Minibinder design against a KTSC domain-containing protein

An isoleucine on a loop, next to a lysine, marks this site on the target, a KTSC domain-containing protein. Nearby runs a helical stretch of hydrophobic, polar and charged residues. All structures and binding outcomes here are computed, not measured.

Target sequence: MKEFPVSSKIIKSVAFHPEDGRLYIRFKNGEERLFAGVPEKAAIAMVKAASPGQHYIEHIRTRFERVA

Starting binder, 79 residues: MSEAELAAMSEAEKSDYVQVQFMREEQQGEPSPERAERLIRELRREARRSPALARVLNRFIRILERDIRELRARAAAAQ

The two are predicted to dock like this:
């Protein structure tokens, strides 16, 4: 499992498990999301974006299967 | 927050502000075309009221419109 540094007013933490493409997102409001089948470069693009929260909404939330 | 304060924010700061103020639904459940349509109507109203936020609000509207099309296409294909 890789933890990604993230600077965001929306996202508290991001962890990524490269062997199965699991992306774990914890939001600052206490909400948590787990996605399956996420390519590592998609996770990296989100945490490097100018607004990781906007990137999540635009490219992650509806593109990959949420499993938790 | 005043228009002058909003206008002084970067595009990323405006985006985070809009997410906090108007887009909590993304954090509470599965995407839904019906919820997205209601949110689009709210964001359109806010875009008319705030020139400073209009570009960011319109970007989120376009994202939500795409999501509605994709969700409805998936539902139609499953019938």

The binder's second helix reaches target Lys9, Ile10, Ser51 and Arg61, while its fourth follows the target from Gln54 to Arg63. Each candidate is compared with the parent sequence, the best design up to that point.

The first candidate changes binder Asp16 to Asn. In the second helix, the aspartate rests against target Lys9 and hydrogen-bonds to Ser51. For this variant, predicted binding deteriorates sharply. No reliable bound arrangement emerges, so a need for negative charge near the lysine is only a guess.

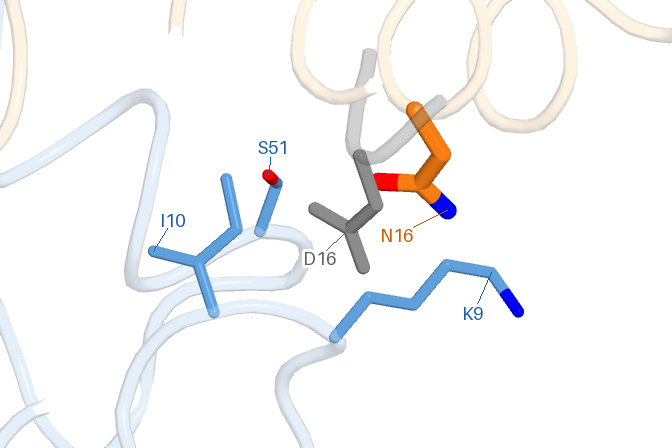
Binder Asp16 to Asn near target Lys9, Ile10 and Ser51, with the old side chain gray, the new one orange and target residues blue. Here and below, any dashes link polar atoms that lie close in one sampled model; a bond that most other predictions lack is treated as absent in the text.

Binder Gln27 to Glu alters a second-helix residue that has a backbone hydrogen bond with target Arg33. The mutation seems to hurt modelled binding badly. The binder cannot be placed with confidence; possibly a charge is costly in this part of the interface.

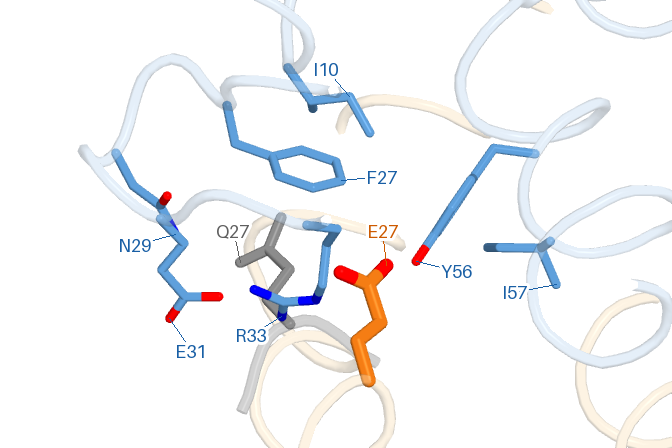
Binder Gln27 to Glu, with target residues including Ile10, Glu31, Arg33 and Ile57.

The next candidate pairs binder Glu26 to Trp with Pro31 to Tyr. The glutamate, in the second helix, lies against target Arg61, and the proline, in the following loop, against target Thr62. With both in the binder, predicted affinity falls steeply. There is no dependable complex to inspect, and either bulky ring could be responsible.

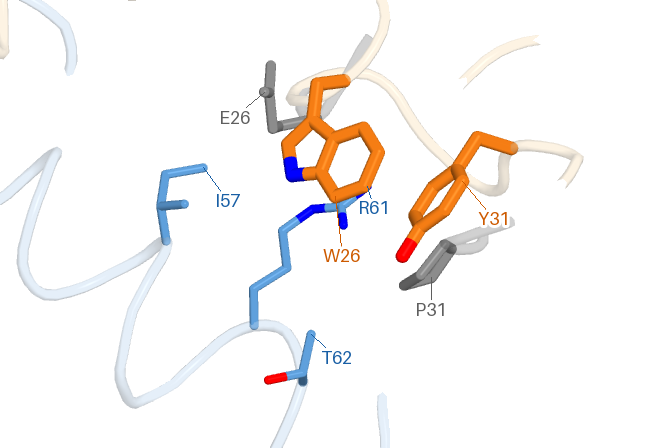
Binder Glu26 to Trp and Pro31 to Tyr, with target Ile57, Arg61 and Thr62.

Binder Gln27 to Leu comes with Leu39 to Thr. The glutamine has its backbone bond with target Arg33, while Leu39, in the third helix, has no lasting target contact. The pair leaves the modelled hold tighter and becomes the parent sequence. Leu27 keeps the backbone bond and settles against target Ile10 and Ile57. This hydrophobic packing, which glutamate would suit poorly, is the likely gain, though neither mutation is tested alone.

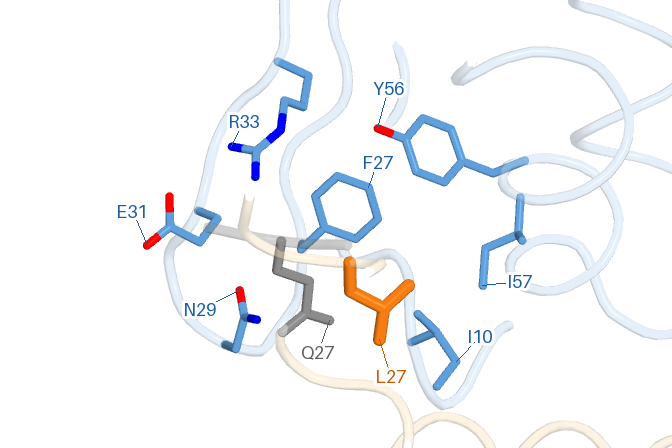
Binder Gln27 to Leu, with target residues including Ile10, Phe27, Arg33 and Ile57.

Binder Val20 to Glu replaces a second-helix residue that only grazes target Ile10. Predicted binding improves, and the mutation joins the parent sequence. Glu20 and binder Asp16 now both pack against Ile10, although binder Asp67 loses its hydrogen bond to target Thr62. The longer side chain may reach the isoleucine better while bringing negative charge toward target Lys9.

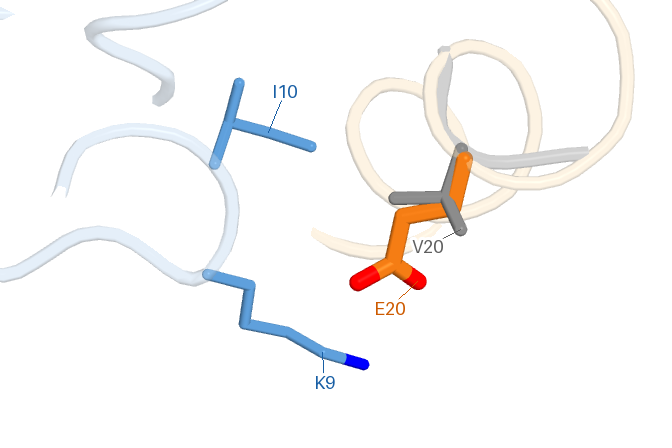
Binder Val20 to Glu beside target Lys9 and Ile10.

Binder Ser15 to Gln, in the second helix, is combined with Arg59 to Thr, in the fourth. The serine hydrogen-bonds to target Gln54, which the arginine merely brushes. Together they appear to do severe harm to computed binding. Gln15 keeps the bond and presses on target Ser51 and Gln54, but binder Asp16 and Gln19 come away from target Ile10 and Ile57, respectively. Added bulk may displace the helix, though Thr59, still marginal to the interface, could contribute.

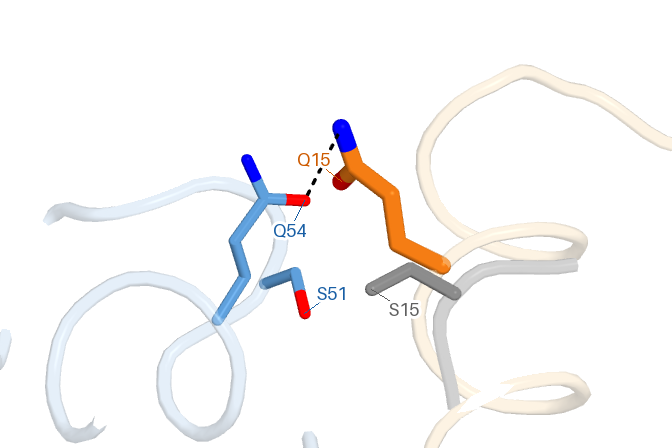
Binder Ser15 to Gln beside target Ser51 and Gln54.

Binder Glu30 to Gln changes a loop residue that forms a salt bridge with target Arg66. With glutamine there, expected affinity drops a long way. Gln30 hardly reaches the arginine, and binder Gln28 loses contact with target Glu31. Since the two side chains are similar in size, the missing charge is the likely cause.

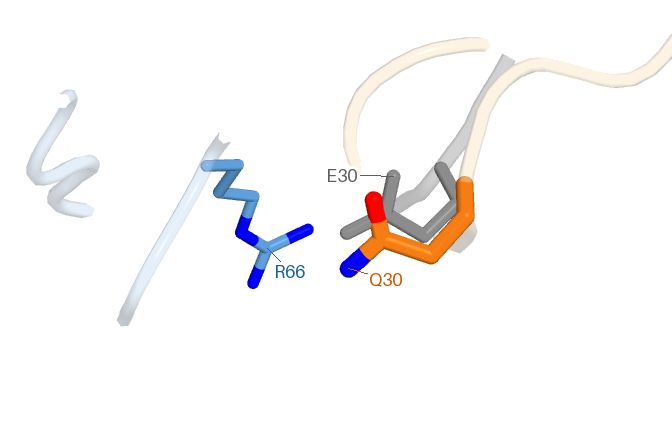
Binder Glu30 to Gln, with target Arg66.

Binder Lys14 to Arg swaps a second-helix residue that makes no consistent contact with the target. It leaves the predicted hold looser than that of the parent sequence. Arg14 also stays clear of the target. Contacts shift elsewhere, including loss of the bond from binder Ser15 to target Gln54, but nothing at the mutated position explains the result.

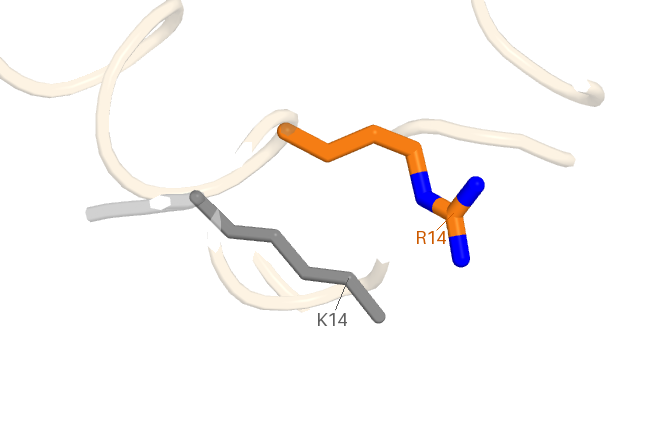
Binder Lys14 to Arg, with no target residue close enough to draw.

Binder Phe60 to Tyr adds a hydroxyl to a fourth-helix ring lying against target Gln54. For this variant, modelled binding deteriorates. Tyr60 touches target Ile57 as well as Gln54, yet binder Gln19 loses its hydrogen bond to the Gln54 backbone. Accommodating a polar group here may disturb the neighbouring bonds.

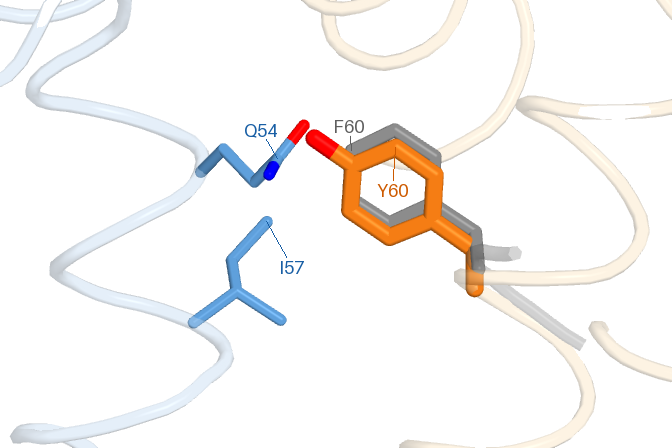
Binder Phe60 to Tyr beside target Gln54 and Ile57.

Binder Arg66 to Lys concerns a fourth-helix residue that hydrogen-bonds to the backbone of target Glu58. The swap seems to hurt predicted binding. Lys66 lacks that bond and sits near the positive charge of target Arg63. Arginine's longer reach and branched hydrogen-bonding tip probably matter more than its charge.

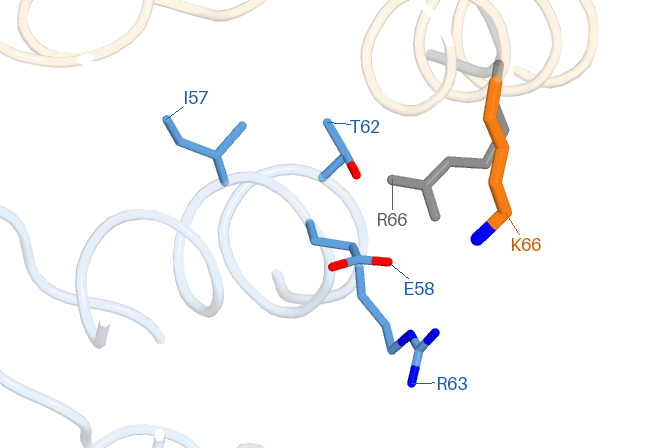
Binder Arg66 to Lys, with target Ile57, Glu58, Thr62 and Arg63.

Binder Phe60 to Gln and Leu64 to Ala both fall in the fourth helix, where the ring meets target Gln54 and the leucine skims target Arg61. When both go in, computed affinity falls sharply. Gln60 hydrogen-bonds to Gln54, Ala64 makes no regular contact, and binder Asp16 and Gln19 part from target Ile10. The new bond apparently cannot replace the hydrophobic bulk lost at one or both positions.

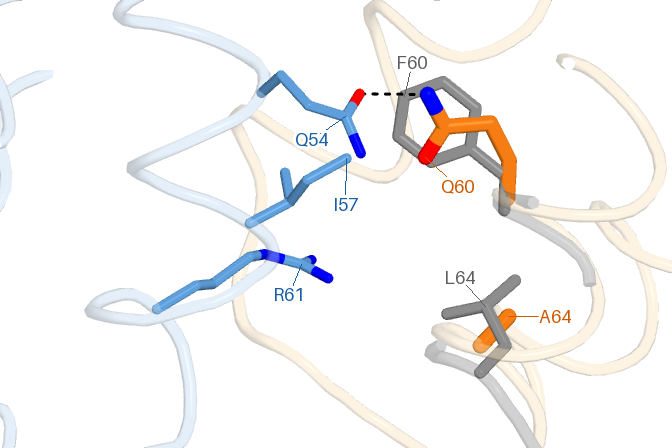
Binder Phe60 to Gln and Leu64 to Ala, with target Gln54, Ile57 and Arg61.

Binder Glu26 to Gln changes a residue that now has a salt bridge and a backbone hydrogen bond with target Arg61. The modelled hold becomes much looser. Gln26 retains the backbone bond but offers a neutral hydrogen bond in place of the salt bridge, suggesting that this arginine needs a charged partner.

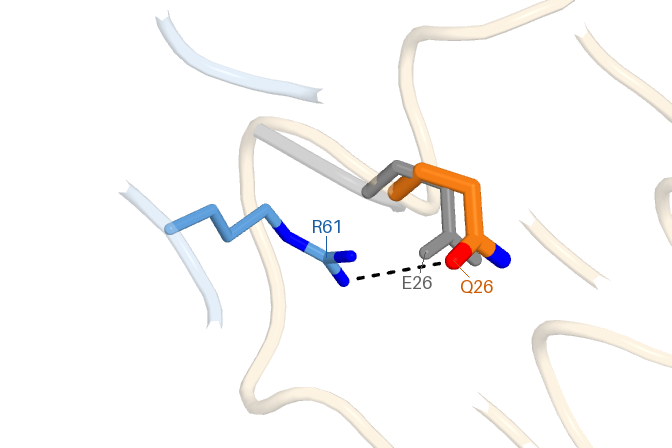
Binder Glu26 to Gln beside target Arg61.

Binder Ala12 to Ile enlarges a residue early in the second helix that sits against target Ala50. For this candidate, predicted binding deteriorates greatly. Ile12 contacts both Ala50 and Ser51 of the target, while binder Arg66 comes close to the like-charged target Arg63. The branched side chain may tilt the binder, but the contacts give no clear explanation.

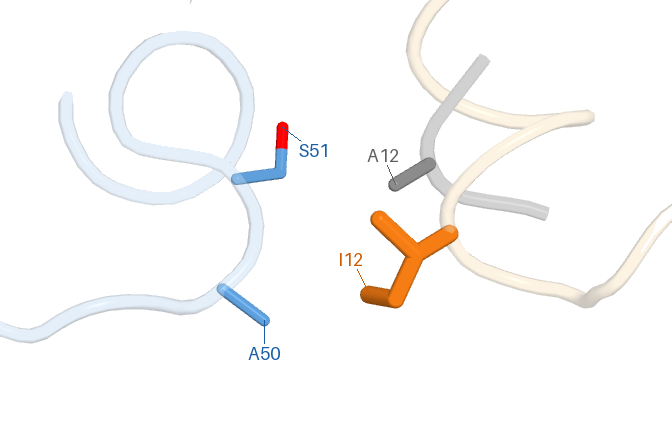
Binder Ala12 to Ile beside target Ala50 and Ser51.

Binder Glu30 to Gly returns to the loop residue paired with target Arg66. This seems very damaging to computed binding. Glycine scarcely contacts the arginine, and binder Ala12 and Ser15 lose their contacts with target Ala50 and Gln54. As with glutamine, the absent salt bridge is the probable cause, perhaps compounded by a more flexible loop.

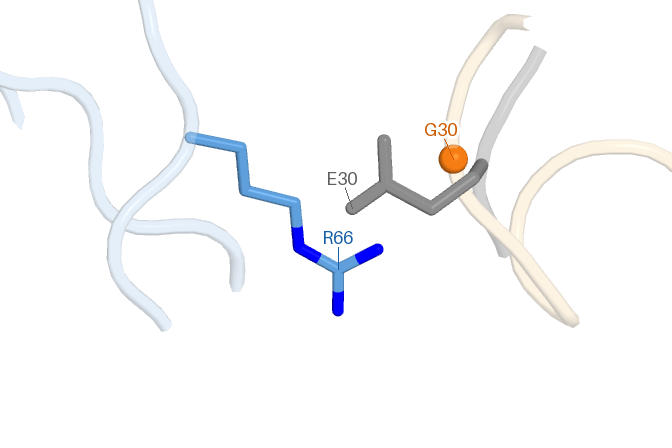
Binder Glu30 to Gly, with target Arg66.

Binder Arg24 to Lys arrives with Glu30 to Asp. The arginine, in the second helix, has no persistent target contact, and the glutamate bridges to target Arg66. With both in place, predicted affinity rises, and this candidate becomes the parent sequence. Lys24 stays off the target, while Asp30 preserves the salt bridge. A shorter acid may give up less freedom on binding, but the contacts are essentially unchanged and either mutation could account for the gain.

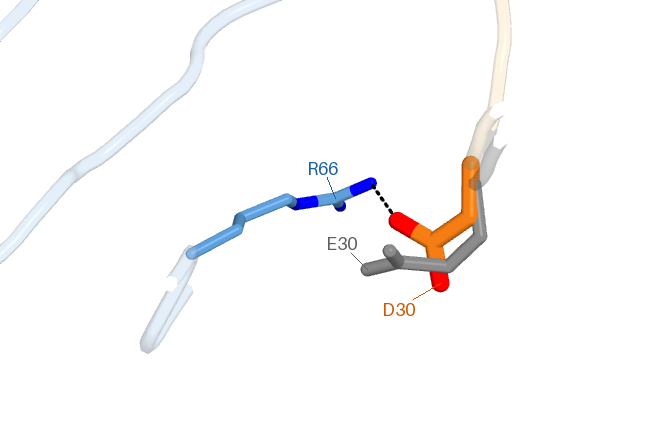
Binder Glu30 to Asp, with target Arg66.

Binder Glu20 to Phe puts a ring where the glutamate lies against target Ile10. It leaves the expected hold looser. Phe20 leans on target Lys9 instead, binder Asp16 loses its packing against both residues, and binder Gln19 leaves Ile10. The ring plausibly crowds its neighbours off this loop.

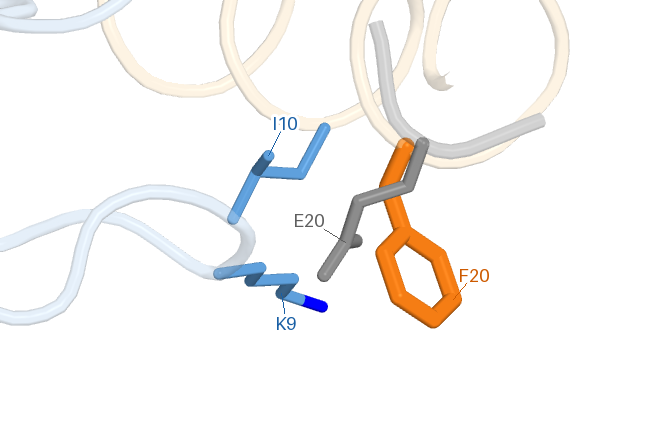
Binder Glu20 to Phe beside target Lys9 and Ile10.

Binder Glu26 to Lys is paired with binder Arg66 to Ile, changing the salt-bridge partner of target Arg61 and the residue bonded to the target's Glu58 backbone. Modelled binding deteriorates severely. Lys26 makes only glancing contact with target Arg61, as Ile66 does with target Arg63. Both losses probably count, since separate mutations at each position also weaken predicted binding.

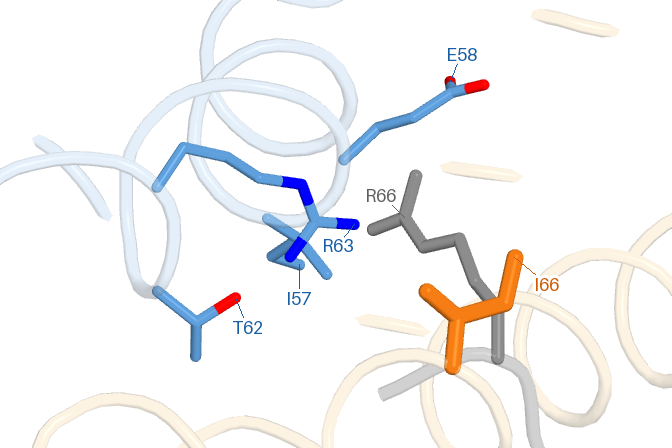
Binder Arg66 to Ile, with target Ile57, Glu58, Thr62 and Arg63.

Binder Ser15 to Thr and Glu20 to Thr alter the serine bonded to target Gln54 and the glutamate resting on target Ile10. The combination seems to hurt predicted binding greatly. Thr20 still meets Ile10, but Thr15 loses the hydrogen bond, and the salt bridge from binder Arg59 to target Glu58 disappears. The lost bond, the lost charge or threonine's poorer fit in helices could each contribute.

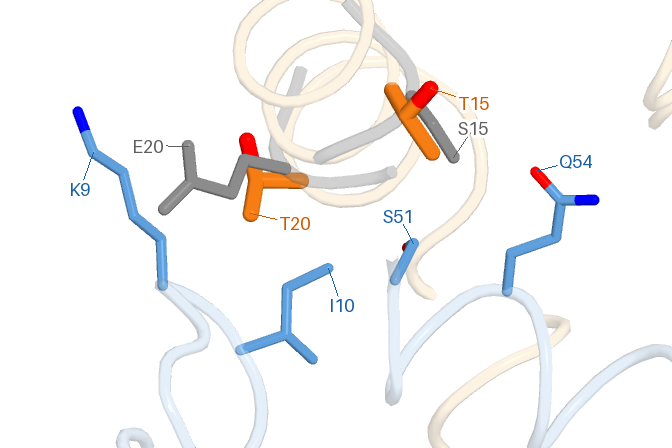
Binder Ser15 to Thr and Glu20 to Thr, with target Lys9, Ile10, Ser51 and Gln54.

The best design carries Val20 to Glu, Arg24 to Lys, Gln27 to Leu, Glu30 to Asp and Leu39 to Thr. It is predicted to bind far better than the starting binder, and its interface is modelled with confidence.

Final sequence: MSEAELAAMSEAEKSDYVQEQFMKEELQGDPSPERAERTIRELRREARRSPALARVLNRFIRILERDIRELRARAAAAQ

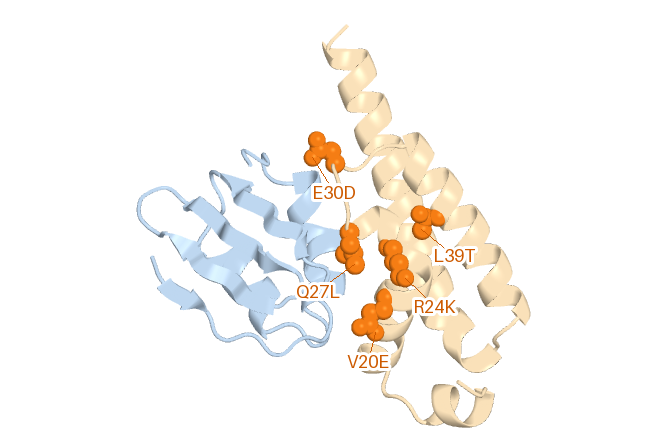
The whole final complex, with the target pale blue, the binder pale orange and side chains that differ from the start as orange spheres.

The predictions favor a binder that sets acids against this target's basic residues: Asp16 beside target Lys9 and Ser51, Glu26 against target Arg61, and Asp or Glu at position 30 against target Arg66. They also favor covering target Ile10 and Ile57, through binder Gln19, Glu20 and, on the evidence of a paired mutation, Leu27. Small binder residues, Ala12 and probably Ser15, suit the surface around target Ala50 and Gln54. On the fourth helix, the preferred residues are Phe60 against target Gln54 and Arg66 reaching the target's Glu58 backbone.

The same predictions argue against neutralizing binder positions 16, 26 or 30, placing an acid at 27, adding bulk at 12 or a ring at 20, and making position 60 more polar. Even swaps between lysine and arginine deserve caution, and an added contact often accompanies weaker predicted binding when existing ones are displaced.